Editing a nanobody against the acyltransferase YncA

The starting design is a 118-residue nanobody modelled against YncA, an L-amino acid N-acyltransferase from Paraliobacillus ryukyuensis. All structures and binding outcomes here are computational estimates, and none has been measured.

Target sequence: MKIREAVLGDHQAIAKVHVDSWRETYRGIVPQTYLNQLSYADRATLWEKIIASDNTVFVAENEAGDIIGFGNGGKERSGDYPNYQGEVYALYLLTDYQQHGIGKKIVKEIASHLKGLQLNGVLIWVLADNPSVGFYQAIGGKKVDEESVDIGGKQLIEAAYGFDQTIFKS

Starting design: QVQLVESGGGLVQAGGSLRLSCAASGSTRRIQEMGWYRQAPGKERELVAAIFVPLNITYYADSVKGRFTISRDNAKNTVYLQMNSLKPEDTAVYYCAADGIMSPFDYWGQGTQVTVSS

Structure prediction before any mutation:
């Protein structure tokens, strides 16, 4: 299993992971009609633009060289969380690969990259009903906020988990 | 909750221009993407243009590249679509859309009609 920076040729594989991971994770939680409307092509266009810019995306490859996970981040947008100056904007893994510590490695790469940009600590927003919420707690995240959201007509809760420098300890 | 209000649609001759606006209100700090979709009679809704808000990165459907420009007023949660060199095939209902962190385009406006006459 290998983590590297994404290159432009990766954008379609990243889009596939994004849509497939979202559909797998949220089946039964968000409306099915909404999940059916997700577009691989629209996601590929987005990730092509992000990768072509100065914004670093990290990918995880299996032994066969297939991209099975990815994430990116940047500056935390609100300024309301002075201890968490960075934010993970996306973190997605195919379900079959979630138990191998890959998510923690991607978060570490993002946090290390952002620390190099003078952004200490990272914040991650996740739906509270996401089955992987225990993962964020297990890798040292502290719940620091929550907010109600409407997804496809259904009221859900998003929670913010903050990660300080302990993310770098084993 | 996020509410989206569109304005600026209308009738215009081919080659002309229109500017659409979409104001977002409510719990807007969690918006990751804002953009425009359109739906012509008998066709499926299609992406026109969008902004990935955290990085201010714009992207466009091939059919509108070079003619349409999406922009965002960072202070007001308002997104604009400047439509230049309009063609009759741009005739559609245009919908503003926004999403939260976990999915593309969860919130939709009611739509505004754009009609381009030849």
């Amino acid at each position: 299993m290998k983590i590297r920076e994404a290159v432009l040729g990766d954008h379609q594989a990243i889009a596939k992971v994004h849509v497939d991971s979202w559909r797998e994770t949220y089946r039964g939680i968000v409306p099915q009609t909404y999940l059916n409307q997700l577009s691989y092509a629209d996601r590929a266009t987005l990730w092509e633009k992000i990768i072509a810019s100065d914004n670093t995306v990290f990918v995880a490859e299996n032994e066969a060289g297939d991209i099975i996970g990815f994430g990116n981040g940047g500056k935390e947008r609100s300024g309301d969380y002075p201890n968490y100056q960075g934010e993970v904007y996306a973190l997605y893994l195919l379900t079959d690969y979630q138990q191998h510590g890959i998510g923690k490695k991607i978060v570490k790469e993002i946090a290390s990259h952002l620390k190099g940009l003078q952004l200490n600590g990272v914040l991650i927003w996740v739906l509270a009903d996401n089955p992987s919420v225990g993962f964020y707690q297990a890798i040292g995240g502290k719940k620091v906020d929550e907010e109600s959201v409407d997804i496809g007509g259904k009221q859900l809760i998003e929670a913010a988990y903050g990660f300080d420098q302990t993310i770098f300890k084993s | 909750q996020v509410q989206l209000v569109e304005s600026g649609g209308g009738l215009v001759q081919a080659g002309g221009s229109l500017r659409l606006s979409c104001a977002a209100s409510g719990s807007t700090r969690r918006i990751q993407e804002m953009g425009w979709y359109r739906q012509a009679p008998g066709k499926e809704r299609e992406l026109v243009a969008a902004i990935f808000v955290p990085l201010n990165i714009t992207y466009y459907a091939d059919s509108v590249k070079g003619r349409f420009t999406i922009s965002r007023d960072n202070a007001k949660n308002t997104v604009y679509l400047q439509m230049n060199s309009l063609k009759p095939e741009d005739t559609a209902v245009y919908y503003c859309a926004a999403d939260g962190i976990m999915s593309p385009f969860d919130y939709w406006g009611q739509g505004t009609q754009v009609t381009v006459s030849s």

Residues are numbered sequentially along each chain, without an antibody scheme. All three binding loops meet the target. In CDR1, R29, R30 and E33 form salt bridges with target D80, E87/E158 and R43, respectively. CDR2 lays F52, P54, L55, I57 and Y59 across a surface that includes target L46, I50 and Y89. CDR3 reaches target W22, Y34, W125 and I151, while framework residues Y37 and L47 meet target D42. Each step edits the best design so far, called the incumbent.

Step 1. With R29S, F52L and Y59L together, predicted binding goes down sharply. In the incumbent, R29 pairs with target D80, F52 rests against target L46, I50 and Y89, and Y59 hydrogen-bonds to target R43. The variant cannot be placed reliably, so its contacts are unknown. Losing a charge and two aromatic rings is plausibly costly, but no single replacement can be blamed. The starting design stays.

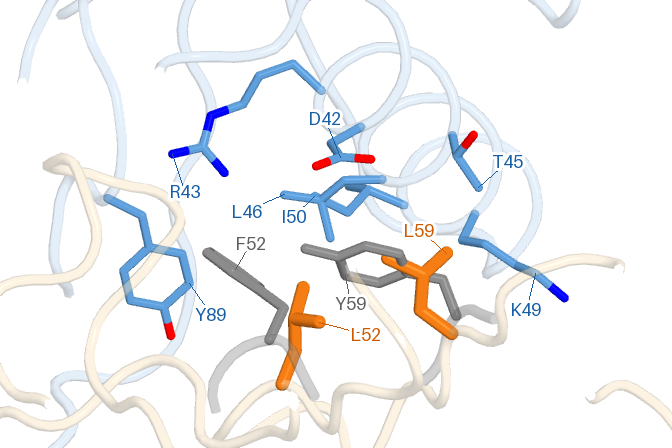
Y59L and F52L near target R43, L46, I50 and Y89, with old side chains gray, new ones orange and target residues blue. Only one of the repeated predictions is pictured each time, with dashes for its possible hydrogen bonds; the discussion ignores those that don't recur across predictions.

Step 2. In the computational screen, L55Y is predicted to weaken binding greatly, and it is dropped. The tyrosine keeps this CDR2 leucine's contacts with target I50, N55 and Y89 and adds a hydrogen bond to target N72. Elsewhere, however, binder Y37 loses its hydrogen bond to target D42, and binder M102 and S103 lose interactions with target W22. Those distant losses may outweigh the local gain.

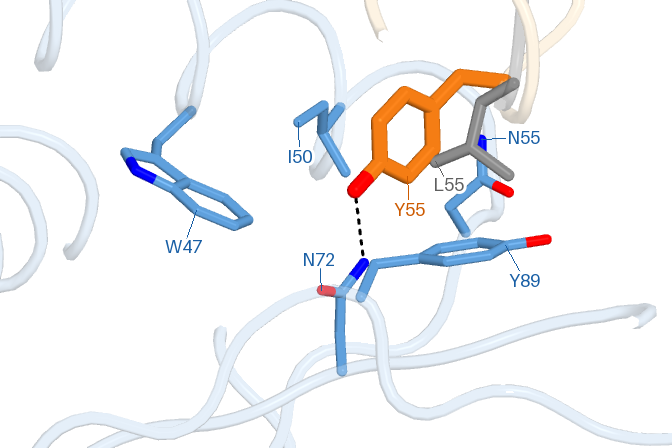
L55Y among target W47, I50, N55, N72 and Y89.

Step 3. Where Y59W, S103L and Y107S are made, modelled affinity falls a long way, so the incumbent stands. Beforehand, Y59 hydrogen-bonds to target R43, and in CDR3, S103 touches target W22 while Y107 bonds to the backbone of target D150. No dependable arrangement emerges afterward. Removing both tyrosines or enlarging position 103 could each contribute.

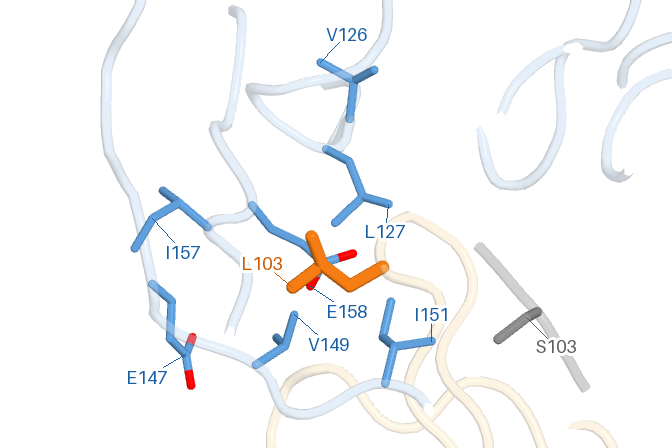
S103L, with the variant laid onto the earlier pose, near target L127, V149, I151 and I157.

Step 4. In the presence of S27R, I57S and I101R, computed binding appears greatly diminished, and the set is discarded. Originally S27 in CDR1 grazes target E147, I57 lies against target K49 and I50, and I101 meets target W125 and E158. The variant's placement is uncertain. Trading two hydrophobic contacts for polar side chains may hurt, though this cannot be separated from the change at 27.

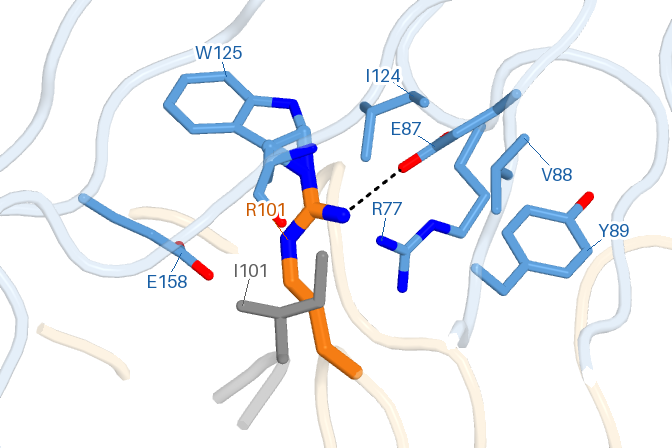
I101R near target R77, E87, Y89, W125 and E158.

Step 5. Assuming the binder acquires P54R, the complex is expected to be far less stable. The CDR2 proline sits against target R77 and Y89, and the arginine variant has no trustworthy placement. A long, positive side chain might be repelled by target R77, and the loop may also miss proline's rigidity. Proline stays.

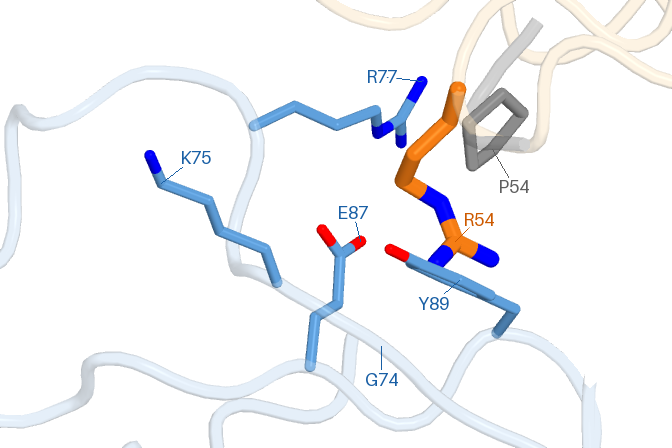
P54R, with the variant laid onto the earlier pose, beside target K75, R77, E87 and Y89.

Step 6. With P54A, L55I and F105I, predicted binding goes down steeply, and none is kept. Binder P54 and L55 both touch target Y89 in the incumbent, whereas F105 in CDR3 only skims target Y34 and R43. The new contacts cannot be read with confidence, leaving the cause open. Keeping these side chains hydrophobic is evidently not enough.

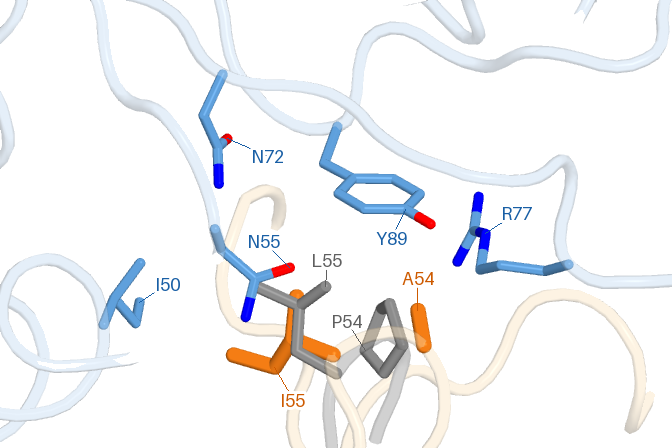
L55I and P54A with target I50, N55, N72, R77 and Y89.

Step 7. The screen predicts that F105Y leaves binding about unchanged. The phenylalanine has only glancing contact with target Y34 and R43, while the tyrosine leans on target I151. Binder M102 also picks up target Y89 and A90. These added contacts bring no clear benefit, so the incumbent keeps F105.

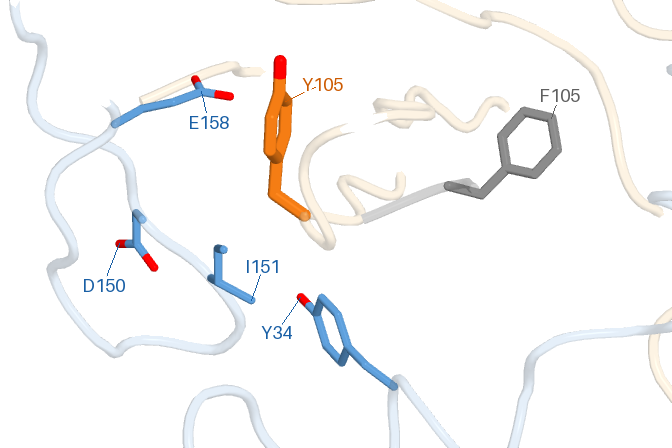
F105Y, with the old binder laid onto the new pose, near target Y34, D150, I151 and E158.

Step 8. Where F52M is made, the binder's predicted affinity drops heavily. F52 spans target L46 and I50 on a helix and Y89 on a strand, and with methionine the binder finds no reliable placement. Methionine is hydrophobic but flexible, which suggests that this patch prefers a broad, rigid ring. F52 remains.

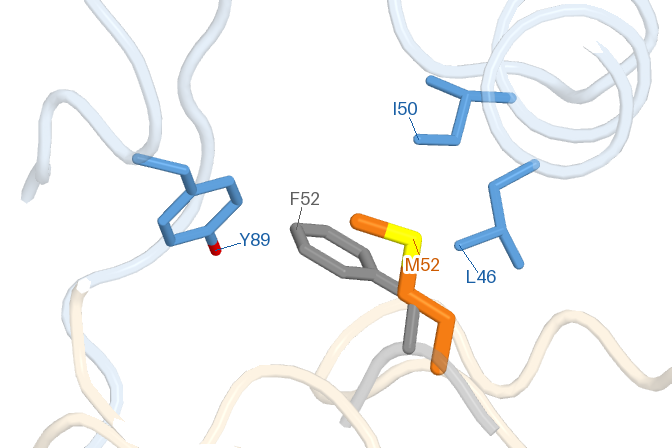
F52M beside target L46, I50 and Y89.

Step 9. In the presence of T58P, modelled binding appears enhanced, and this variant becomes the incumbent. Both threonine and proline at this CDR2 position merely brush target K49, so the contacts do not explain the gain. Proline restricts the backbone and may help hold its binder neighbours, I57 and Y59, in a suitable shape.

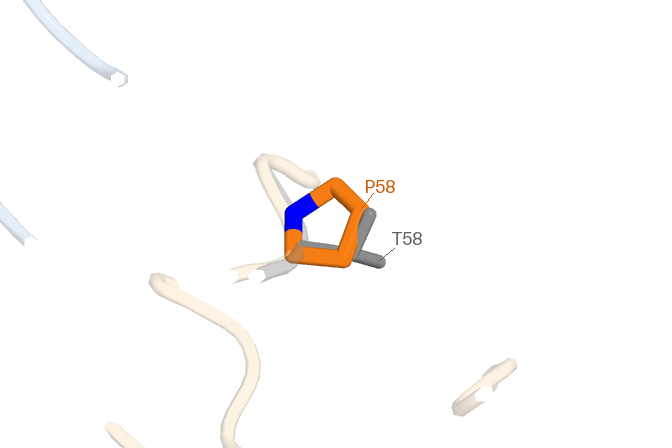
T58P, with no target residue close enough to be drawn.

Step 10. If the binder acquires L55M, the complex is expected to be less stable, so leucine stays. In the incumbent, L55 touches target N55 and Y89. Methionine keeps target Y89 but exchanges N55 for D54, and binder Q1 loses contact with target V149. The more flexible chain may fit this spot less well.

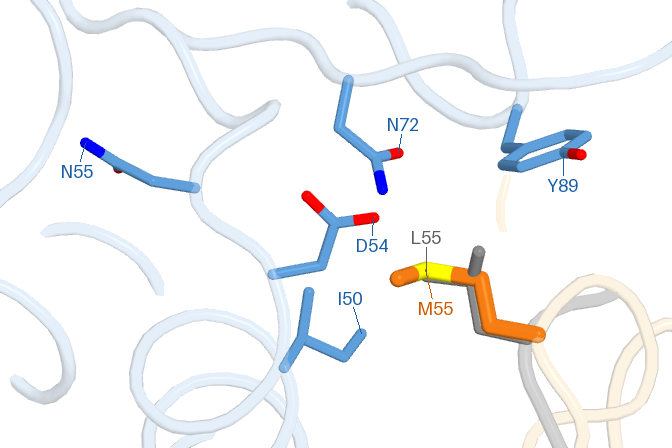
L55M among target I50, D54, N55, N72 and Y89.

Step 11. With Y107F, predicted binding more or less stays put. Although Y107 hydrogen-bonds to the target in the starting model, in the incumbent it only grazes target V149 and D150. Phenylalanine makes no consistent contact, and binder Q1 again loses target V149. The hydroxyl seems to matter little here, and the incumbent is unchanged.

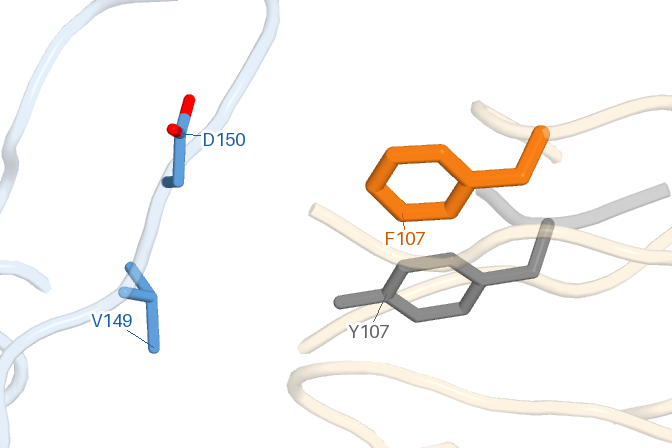
Y107F near target V149 and D150.

Step 12. In the screen, S103W is predicted to weaken binding, and it is set aside. The small CDR3 serine nestles against target W22, whereas tryptophan hardly engages it. Binder M102 also loses target Y92, and Q1 loses target V149. There may be too little room for a large ring to settle here.

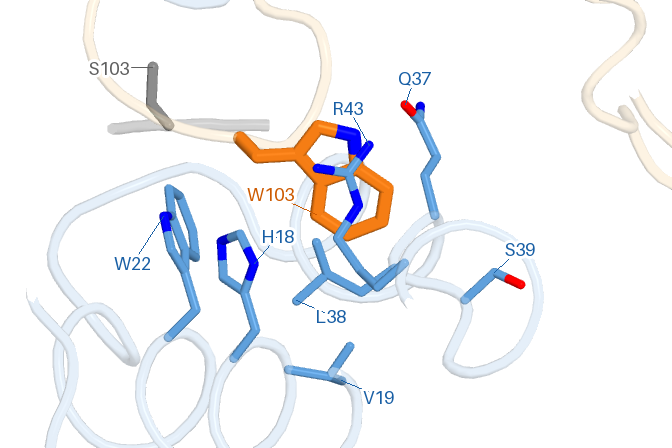
S103W near target H18, W22, Q37, L38 and R43.

Step 13. Where S103G is made, computed affinity climbs, giving a new incumbent that also carries T58P. Glycine gives up serine's close contact with target W22 and only skims W22 and L38. However, binder I101 now reaches target W22 and I151, and R29 gains target E147. Removing the side chain may let the loop seat its isoleucine better. The Q1 and M102 contacts lost in step 12 vanish here too, so they alone are unlikely to explain that decline.

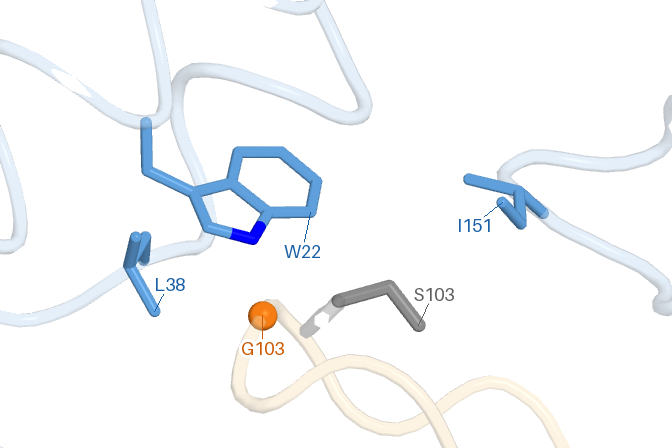
S103G with target W22, L38 and I151.

Step 14. In the presence of Q32I, I57V and P104G, predicted binding appears enhanced, and all three join the incumbent. In CDR1, I32 exchanges glutamine's hydrogen bond to target R77 for nonpolar contact with R77 and Y89. V57 holds target K49 and I50 but releases S53. G104 sheds proline's packing against target W22, Y34, Q37 and L38, yet retains the backbone hydrogen bond to Y34. Elsewhere, binder R30 takes over R29's salt bridge to target E147 and bonds through its backbone to target R77, while binder Y37 regains its bond to target D42. The loops may settle better overall, but no one replacement can take the credit.

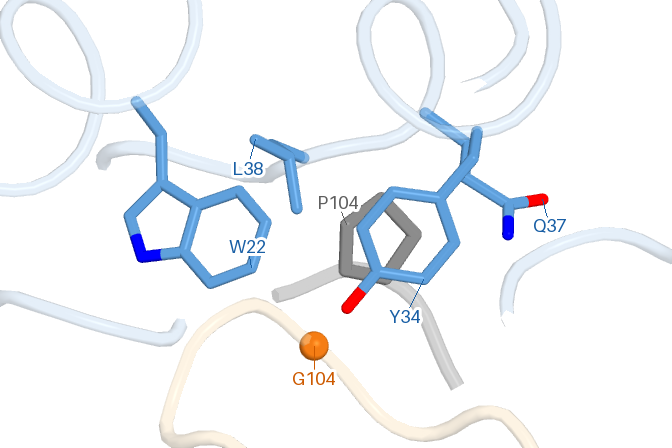
P104G beside target W22, Y34, Q37 and L38.

Step 15. Assuming the binder acquires F52M, G100D and G104R, the modelled complex is far less stable, so the incumbent holds. M52 leaves target L46, I50 and Y89 for K49. The backbone hydrogen bonds from CDR3's G100 and G104 to target R77 and Y34 disappear, with D100 grazing target Y34 and R43 and R104 resting on target Q37. The binder shifts, and R29 trades target D80 for E158. F52M is damaging alone in step 8, so the cost of replacing the glycines is uncertain.

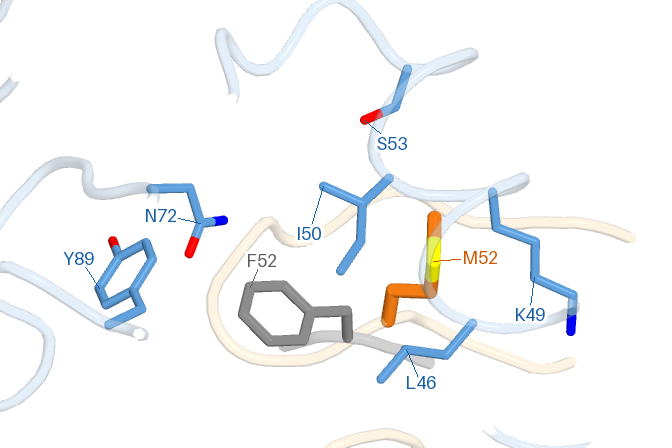
F52M with target L46, K49, I50, S53, N72 and Y89.

Step 16. With L55Y made on the current incumbent, predicted binding stays roughly put, and leucine is retained. Tyrosine keeps target N55 and Y89, adds I50, and hydrogen-bonds to target N72 and the backbone of G73. Binder V57 loses target I50, perhaps offsetting those gains. The same replacement fares far worse in step 2, so its effect seems to depend on the surrounding sequence.

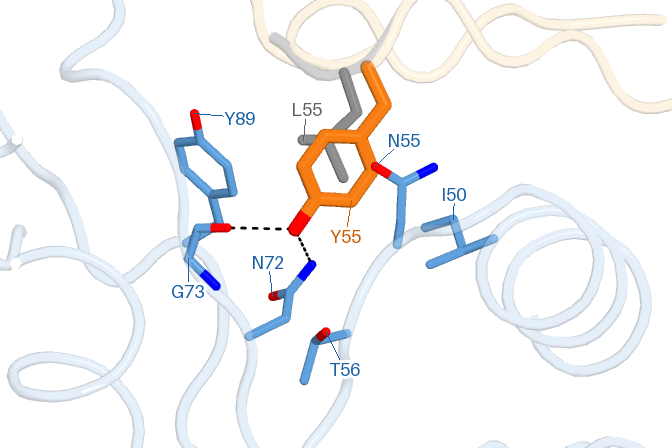
L55Y among target I50, N55, N72, G73 and Y89.

The best design is the incumbent from step 14, carrying Q32I, I57V, T58P, S103G and P104G. It is predicted to bind far better than the start, and its interface is modelled with confidence.

Final design: QVQLVESGGGLVQAGGSLRLSCAASGSTRRIIEMGWYRQAPGKERELVAAIFVPLNVPYYADSVKGRFTISRDNAKNTVYLQMNSLKPEDTAVYYCAADGIMGGFDYWGQGTQVTVSS

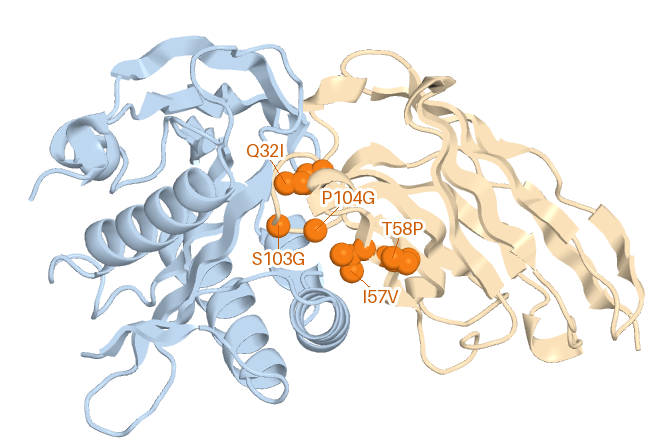
The whole final complex, with the target pale blue, the binder pale orange and side chains that differ from the start as orange spheres.

What does this target want from a binder? The predictions favor hydrophobic cover over target L46, I50 and Y89, supplied by an aromatic F52 with P54, L55, V57, Y59 and I32 around it. Single replacements support phenylalanine at 52 and proline at both 54 and 58. Around that patch, the favored design matches charges and hydrogen bonds: R29 with target D80, R30 with target E147 and E158, E33 and Y59 with target R43, and Y37 with target D42.

In CDR3, the predictions favor small residues flanking larger hydrophobic ones. Binder I101 meets target W22 and I151, and M102 meets target H18 and W47. Glycine is preferred at 103, while the glycines at 100 and 104, never tested alone, offer backbone hydrogen bonds to target R77 and Y34. The models argue against methionine at binder positions 52 or 55, arginine at 54 and bulk at 103. They also caution against chasing extra contacts, since tyrosine at 55 or 105 adds some without improving predicted binding.